The target is a ferrous iron transporter FeoA-like domain-containing protein.

Target sequence: MADAVGPLENPLAEIPAGRRVRITGYRGGRMLRARLLAMGLNLGREVEVIQNNRGLIIVGINGGRVALGRGISQKILAEPVVPLLPDPRSG

Starting minibinder sequence: PSPREKKIDRLKMRILYIYDQAKQNGESLDDVKDEIEALLAELRPLAPNVKVIIDDDDGIEFELLIPAAQ

Computed backbone of the complex, before any changes:
């Protein structure tokens, strides 16, 4: 039985360093969304979590890096771009 | 990542950490403002367009905008 795709939308604050994720939503109003858009953190954006120190996060986007405080990183929702798959076990 | 990029990330994280600790400890933000500005002065020549957003506990977002070279 495969561990199927979970609906793994999580706050960015909870995503470990080293993961690539896609932004899928926000828990904030129009002002927050506009600010994040101006920093390149729009819906559908793929980012890499470079560092995550208890919700203090640095993400990489298209060669740039954005540092986010704990409150904002809890308001950005993302899902995995590529789920981790184990090596094939054909035996 | 280059040594310069690592220093940029370290400065960013240090700024976030100082602010976060002051808020958690109930310290005056004026007591940490000079330290944050000193770190921004180190950061600006390395990353003139970096943006730092520091959330506030009342829902007021505190954004440390580093002036871009224009």
């Amino acid at each position: 039985m495969a561990d199927a795709v979970g609906p793994l939308e999580n706050p960015l604050a909870e995503i470990p360093a080293g993961r690539r994720v896609r932004i899928t939503g926000y828990r904030g109003g129009r002002m927050l969304r506009a600010r994040l858009l101006a920093m390149g953190l729009n819906l559908g954006r793929e980012v890499e979590v470079i560092q995550n120190n208890r919700g203090l996060i640095i993400v990489g986007i298209n060669g740039g890096r954005v540092a986010l405080g704990r409150g904002i990183s809890q308001k950005i929702l993302a899902e995995p771009v590529v789920p981790l798959l184990p090596d094939p076990r054909s035996g | 990542p280059s040594p310069r990029e690592k220093k940029i990330d370290r400065l960013k994280m240090r700024i976030l950490y100082i602010y976060d600790q002051a808020k958690q400890n109930g310290e005056s933000l004026d007591d940490v403002k000079d330290e944050i500005e000193a770190l921004l002065a180190e950061l600006r020549p390395l990353a003139p367009n970096v943006k730092v957003i520091i959330d506030d506990d009342d829902g007021i977002e505190f954004e440390l905008l580093i002036p871009a070279a224009q």

All structures and binding outcomes here are computer predictions, not measurements.

## Mutant 1: K12E/M13Q

Should the binder carry K12E/M13Q, its predicted affinity falls far below that of the starting design, which we keep. On the binder's first helix, K12 hydrogen-bonds to the backbone of target R65 and rests on A67, while M13 lies against target Q51, N53, L56 and I58. The mutant cannot be placed reliably, so there are no new contacts to read. A shorter acid and a polar amide may suit this partly hydrophobic surface poorly.

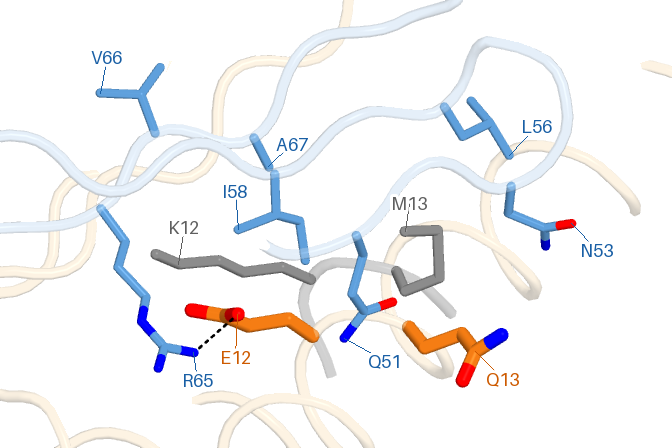
K12E/M13Q near target Q51, N53, L56, I58, R65 and A67, with old side chains gray, new ones orange and target residues blue. Here and below, any dashes link polar atoms that lie close in one sampled model; some don't hold up in repeat predictions, and the text doesn't count them.

## Mutant 2: I53W/E61T

For I53W/E61T, the computed verdict is beneficial, making it the best design so far. The pose shifts. On the first strand, W53 keeps the isoleucine's contact with target R35 but loses M39, I72 and the backbone bond to G69. On the second, T61 trades a salt bridge with target R35 for packing against M39 and L68. Binder K12 also loses its hydrogen bond. The new nonpolar packing may help, but neither edit can take the credit alone.

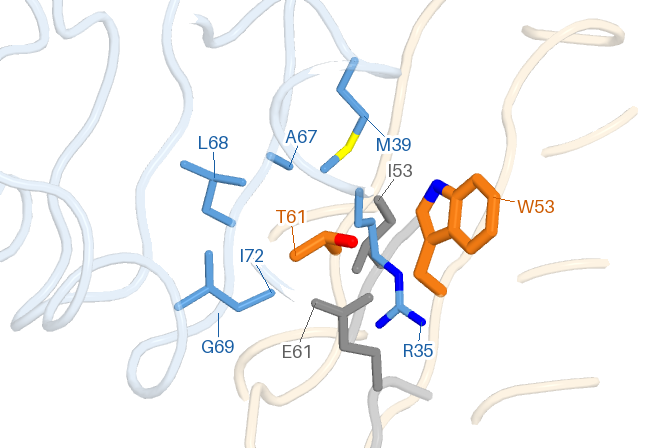
I53W/E61T near target R35, M39, L68, G69 and I72, with the old binder laid onto the new pose.

## Mutant 3: K12L/Y17E

Put simply, K12L/Y17E is predicted to make the binder stick more tightly, and both edits are carried forward. Where K12 met only target A67, L12 also reaches I58 and R65. E17 exchanges the tyrosine's contact with target L56 for a hydrogen bond to N53. Binder I66 also gains a backbone bond to target G63. Leucine probably suits the hydrophobic patch, and glutamate its polar edge.

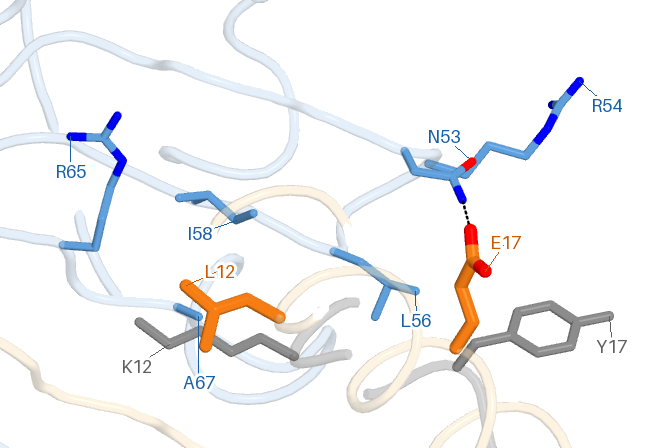
K12L/Y17E with target N53, L56, I58, R65 and A67.

## Mutant 4: L16W/D58F

What L16W/D58F produces is much weaker predicted binding, so it is dropped. W16 keeps the leucine's partners, target L56, A67 and L68, and adds I57 and I58. F58 lies against target L32 and I72, without the aspartate's salt bridges to R35 and K75 or its backbone bond to I72. Those polar losses may be the cost, or the bulky indole may displace the helix.

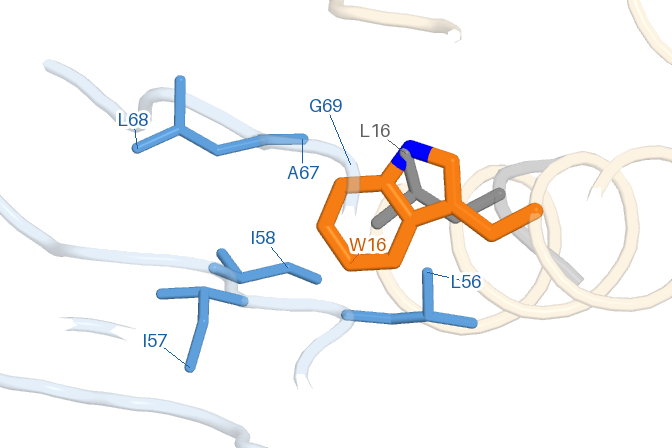
L16W among target L56, I57, I58, A67 and L68.

## Mutant 5: D55Q/E63M

Modelled binding after D55Q/E63M is on par with the best design so far, which stands. Q55 turns a salt bridge with target R35 into a hydrogen bond, and M63 extends from target M39 to L68 and I72. As the pose shifts, binder F62 and L64 gain backbone bonds, while binder I60 loses its own and D58 loses its salt bridges. Gains and losses appear to cancel.

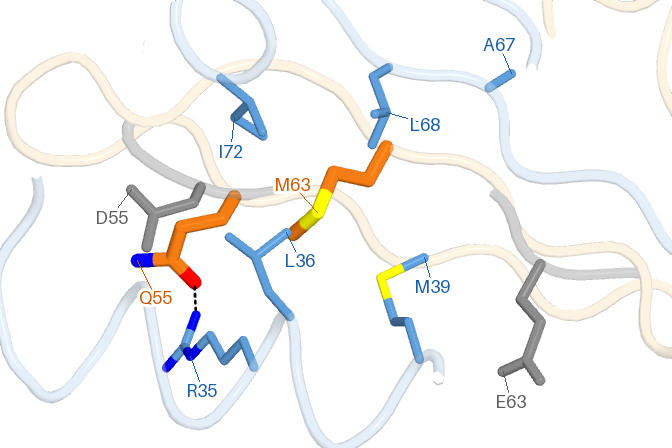
D55Q/E63M near target R35, M39, L68 and I72, with the old binder laid onto the new pose.

## Mutant 6: M13Y/I60L

In silico, M13Y/I60L should lower affinity sharply, and we leave it behind. Y13 gains a hydrogen bond to target N53 but loses the methionine's contact with target I58, and binder E17 loses its own bond to that asparagine. L60 preserves the backbone bond to target G69. Suspicion therefore falls on the tyrosine, whose rigid ring may fit less well than flexible methionine.

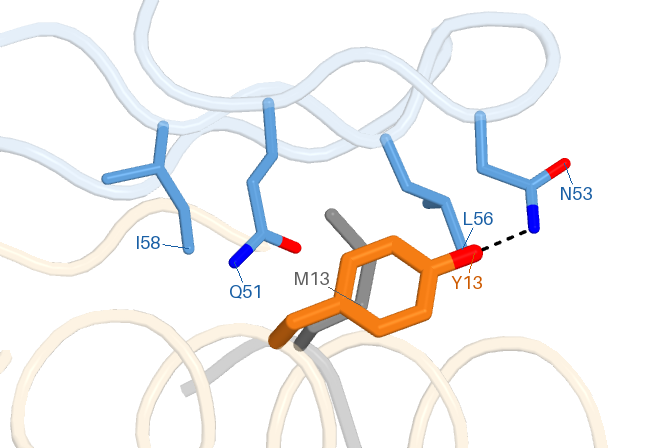
M13Y with target Q51, N53, L56 and I58.

## Mutant 7: L16P/L65K

Should the binder carry L16P/L65K, its affinity is expected to drop steeply, so neither edit stays. Binder L16 covered target L56, A67 and L68, whereas P16 only grazes L56. In the binder's loop, position 65 goes from brushing target G63 and G64 to having no stable partner. Proline is the likelier culprit, since it removes packing and lacks the amide hydrogen a helix needs.

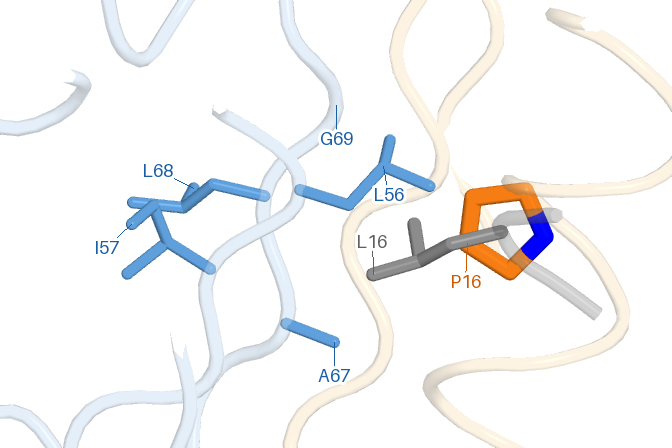
L16P beside target L56, A67 and L68.

## Mutant 8: L12A/D20I

For L12A/D20I, the computed verdict is strongly detrimental, and the pair is discarded. A12 hardly reaches target I58 and A67, which the leucine covered along with R65. I20 loses the aspartate's salt bridge to target R70 and only skims L56. The helix seems to loosen at both places, though their shares cannot be separated.

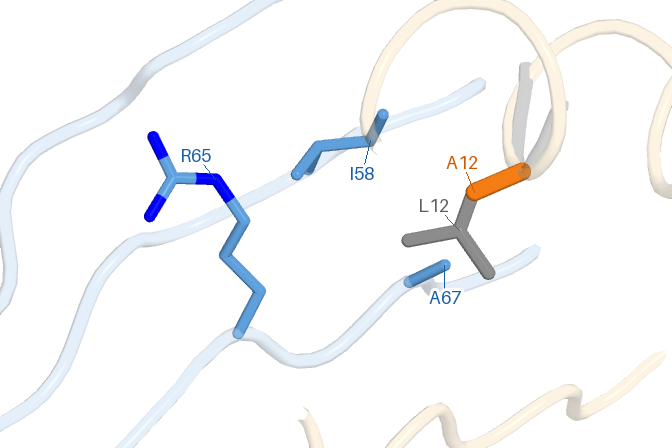
L12A facing target I58, R65 and A67.

## Mutant 9: L16Y/E17R

Put simply, L16Y/E17R is predicted to make the binder stick far less tightly, and it is rejected. No trustworthy complex emerges, so we can reason only from the old contacts. Tyrosine may be too large for the leucine's seat on target L56, A67 and L68. Arginine replaces the partner of target N53 and could be repelled by target R54 nearby.

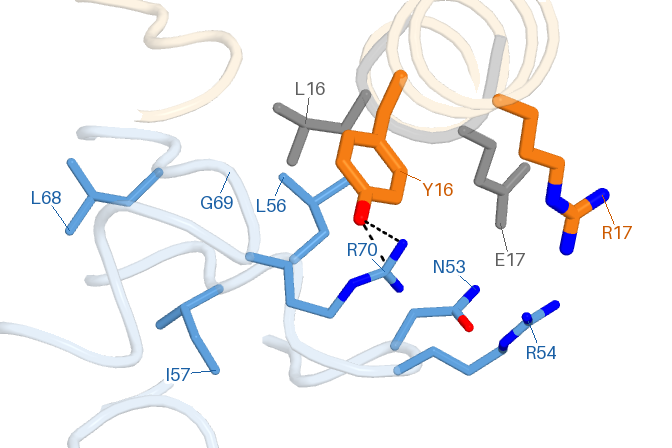
L16Y/E17R near target N53, R54, L56, L68 and R70.

## Mutant 10: L16V/L65S

What L16V/L65S produces is weaker computed binding, so the best design so far remains. V16 holds target L56 but misses A67 and L68. S65, like the leucine it replaces, is only marginally in contact, although neighbouring binder I66 loses its backbone bond to target G63. Valine is probably too short to span the patch, and it is also a poorer helix former.

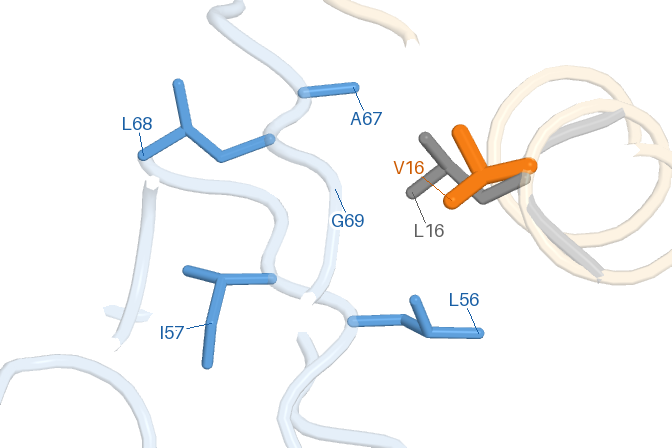
L16V with target L56, A67 and L68.

## Mutant 11: D9T/D20A

Predicted binding after D9T/D20A is worse than that of the best design so far, so both aspartates stay. T9 loses the salt bridge to target R65 and makes only glancing contacts. A20 still sits on target L56 but cannot pair with R70. Leaving both arginines without these acidic partners plausibly explains the decline.

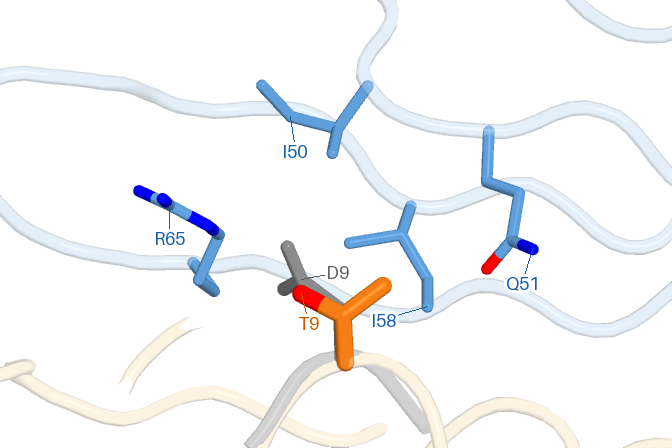
D9T near target I50, Q51, I58 and R65.

## Mutant 12: D20N/T61L

In silico, D20N/T61L should leave affinity about the same, and it is not adopted. N20 retains target L56 but loses the salt bridge to R70, while L61 adds target L68 and I72 to the threonine's contact with M39. Either that bridge is dispensable or the extra hydrophobic packing compensates for it.

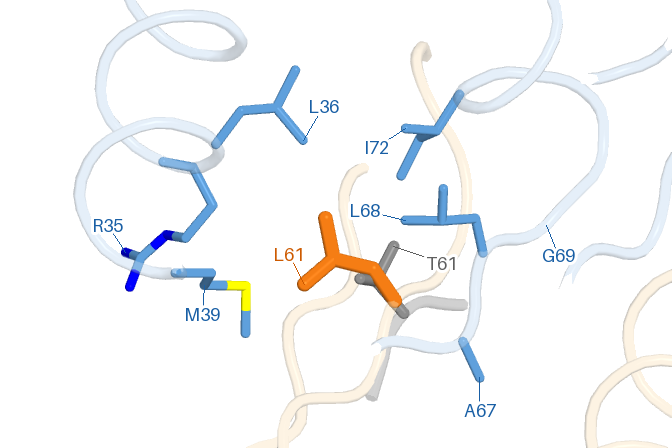
T61L among target R35, M39, L68 and I72.

## Mutant 13: D9G/Q24R

Should the binder carry D9G/Q24R, its modelled affinity falls a long way, and we set it aside. G9 gives up the salt bridge to target R65. Binder Q24 only brushed target R70, but R24 brings a positive charge close to both R54 and R70. Repulsion, the missing bridge and glycine's tendency to loosen helices could all contribute.

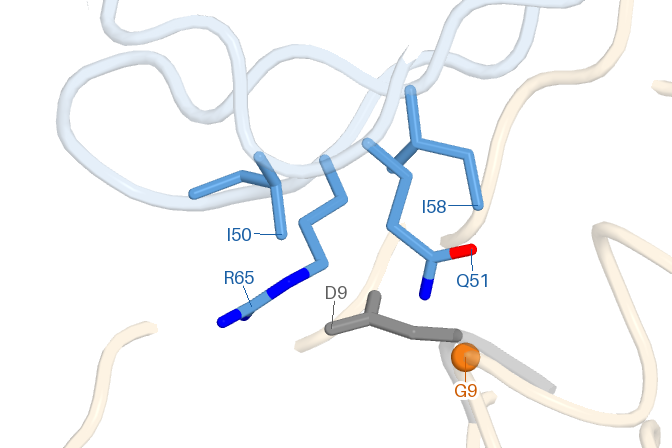
D9G beside target Q51, I58 and R65.

## Mutant 14: D9E/D20P

For D9E/D20P, the predicted verdict is severely detrimental, so neither edit is kept. E9 preserves the salt bridge to target R65 and adds contact with I58. P20 loses target L56 and the bridge to R70, and binder L12 and L64 come away from target R65. Since the glutamate is conservative, I suspect the proline distorts the helix.

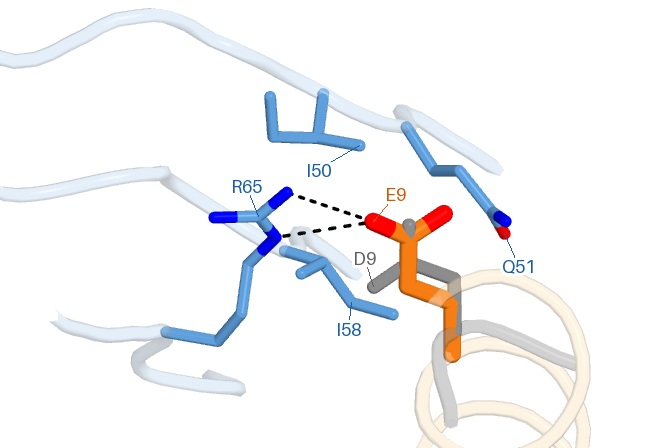
D9E with target Q51, I58 and R65.

## Mutant 15: T61N/L64V

Put simply, T61N/L64V is predicted to make the binder stick more tightly, and it becomes the best design so far. N61 leaves the threonine's partner, target M39, to rest on L68 and hydrogen-bond to the backbone of G69. V64 keeps the backbone bond to target R65 without the leucine's packing there, and binder W53 gains target I72. The new hydrogen bond may secure the strand pairing, though the valine could contribute too.

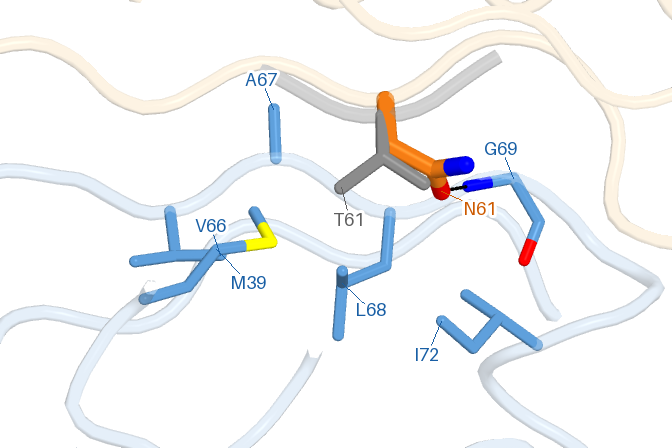
T61N near target M39, L68, G69 and I72.

## Mutant 16: D9L/L12H

What D9L/L12H produces is far weaker predicted binding, and it goes no further. Binder D9 had paired with target R65 and lain against I58, with binder L12 on target A67. The mutant's placement is too uncertain to interpret. It may suffer from losing the acid, from putting polar histidine on a hydrophobic spot, or from both.

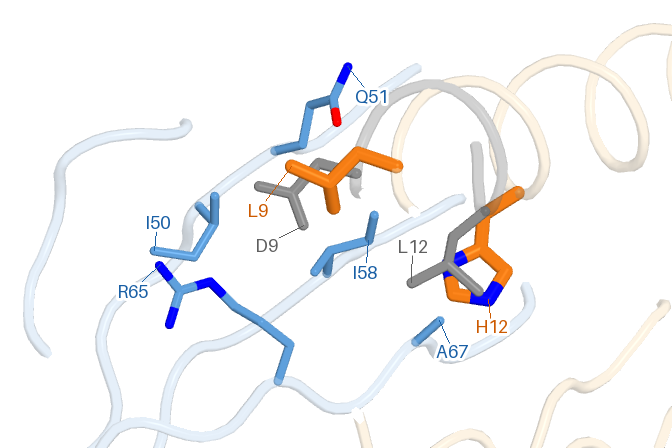
D9L/L12H near target I58, R65 and A67.

## Mutant 17: F62I/E63K

Computed binding after F62I/E63K is level with the best design so far, which we retain. I62 keeps the backbone bond to target A67 but loses the ring's packing there. K63, like the glutamate, lies against target M39, and adds a hydrogen bond to its backbone and contact with V66. These changes may offset each other, or each may matter little.

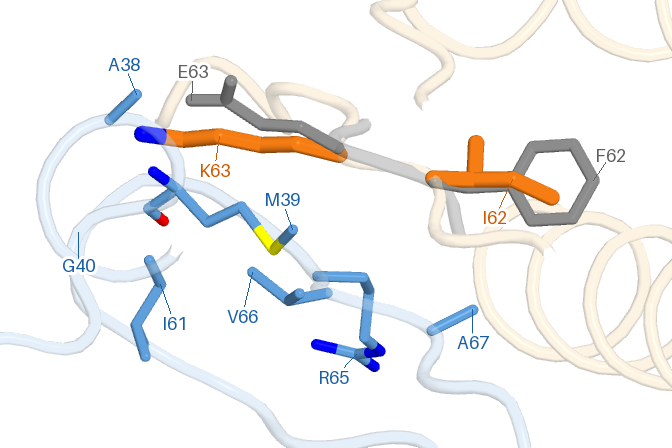
F62I/E63K with target M39, V66 and A67.

## Mutant 18: K51D/F62I

In silico, K51D/F62I should not appreciably alter affinity, and it is not carried forward. Binder K51 had no lasting contact, whereas D51 makes a salt bridge and a backbone hydrogen bond with target R35. I62 again keeps only its backbone bond to target A67, and binder N61 loses its bond to target G69, perhaps cancelling the gain.

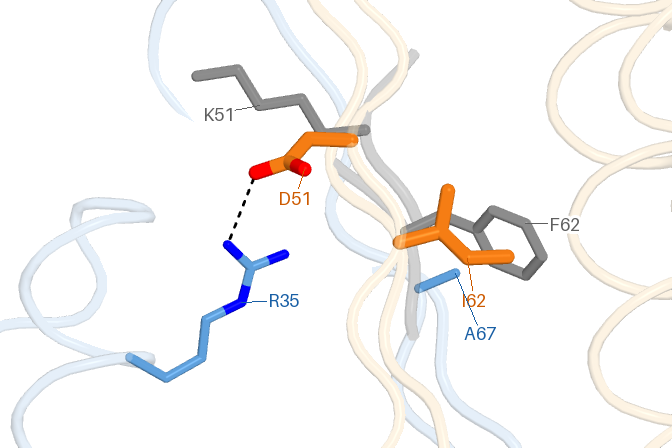
K51D/F62I beside target R35 and A67.

## Mutant 19: E5Y/E17K

Should the binder carry E5Y/E17K, its predicted affinity plunges, so the pair is dropped. Y5 settles against target R65, which the glutamate scarcely reached. K17 loses the hydrogen bond to target N53 and most of the contact with L56. Together with the mutant carrying E17R, this suggests that positive charge is unwelcome here, though neither edit is tested alone.

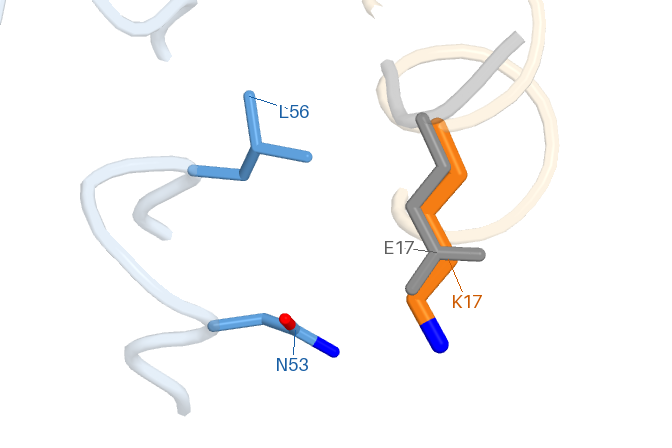
E17K with target N53 and L56.

## The final design

The best design overall is mutant 15, which carries K12L/Y17E/I53W/E61N/L64V relative to the start. It is predicted to bind far better than the starting design, and its interface is modelled with confidence.

Final sequence: PSPREKKIDRLLMRILEIYDQAKQNGESLDDVKDEIEALLAELRPLAPNVKVWIDDDDGINFEVLIPAAQ

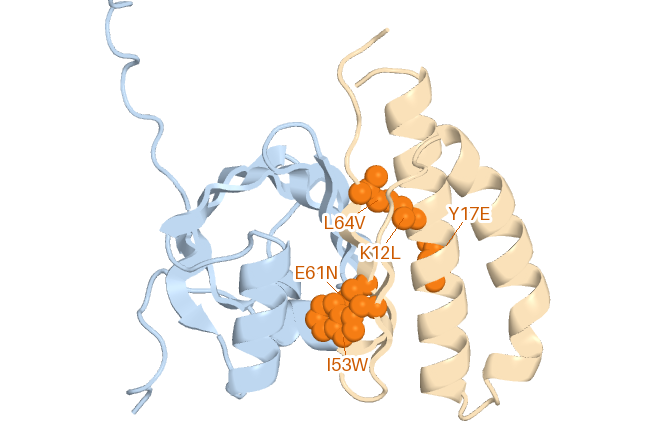
The final complex, with the target pale blue, the binder pale orange and side chains that differ from the start as orange spheres.

## What this target wants

The predictions favor a helix with a hydrophobic middle and acidic flanks. Binder L12, M13 and L16 cover target L56, I58, A67 and L68, where medium-sized nonpolar side chains seem to fit best. Binder D9, E17 and D20 meet target R65, N53 and R70 respectively, although asparagine at binder position 20 is tolerated alongside T61L.

They also favor a strand whose backbone, at binder positions 60, 62 and 64, pairs with target G69, A67 and R65. Binder N61 adds a hydrogen bond, D58 pairs with target K75, and the large aromatic W53 covers target R35, M39 and I72. Binder positions 51, 55, 62 and 63 appear more permissive.

Because the edits come in pairs, the warnings for single positions are inferences. On the binder's helix, the predictions argue against proline or glycine, bulky rings at 13 and 16, small side chains at 12 and 16, losing the acid at 9, and positive charge at 17 or 24, near the target's arginines.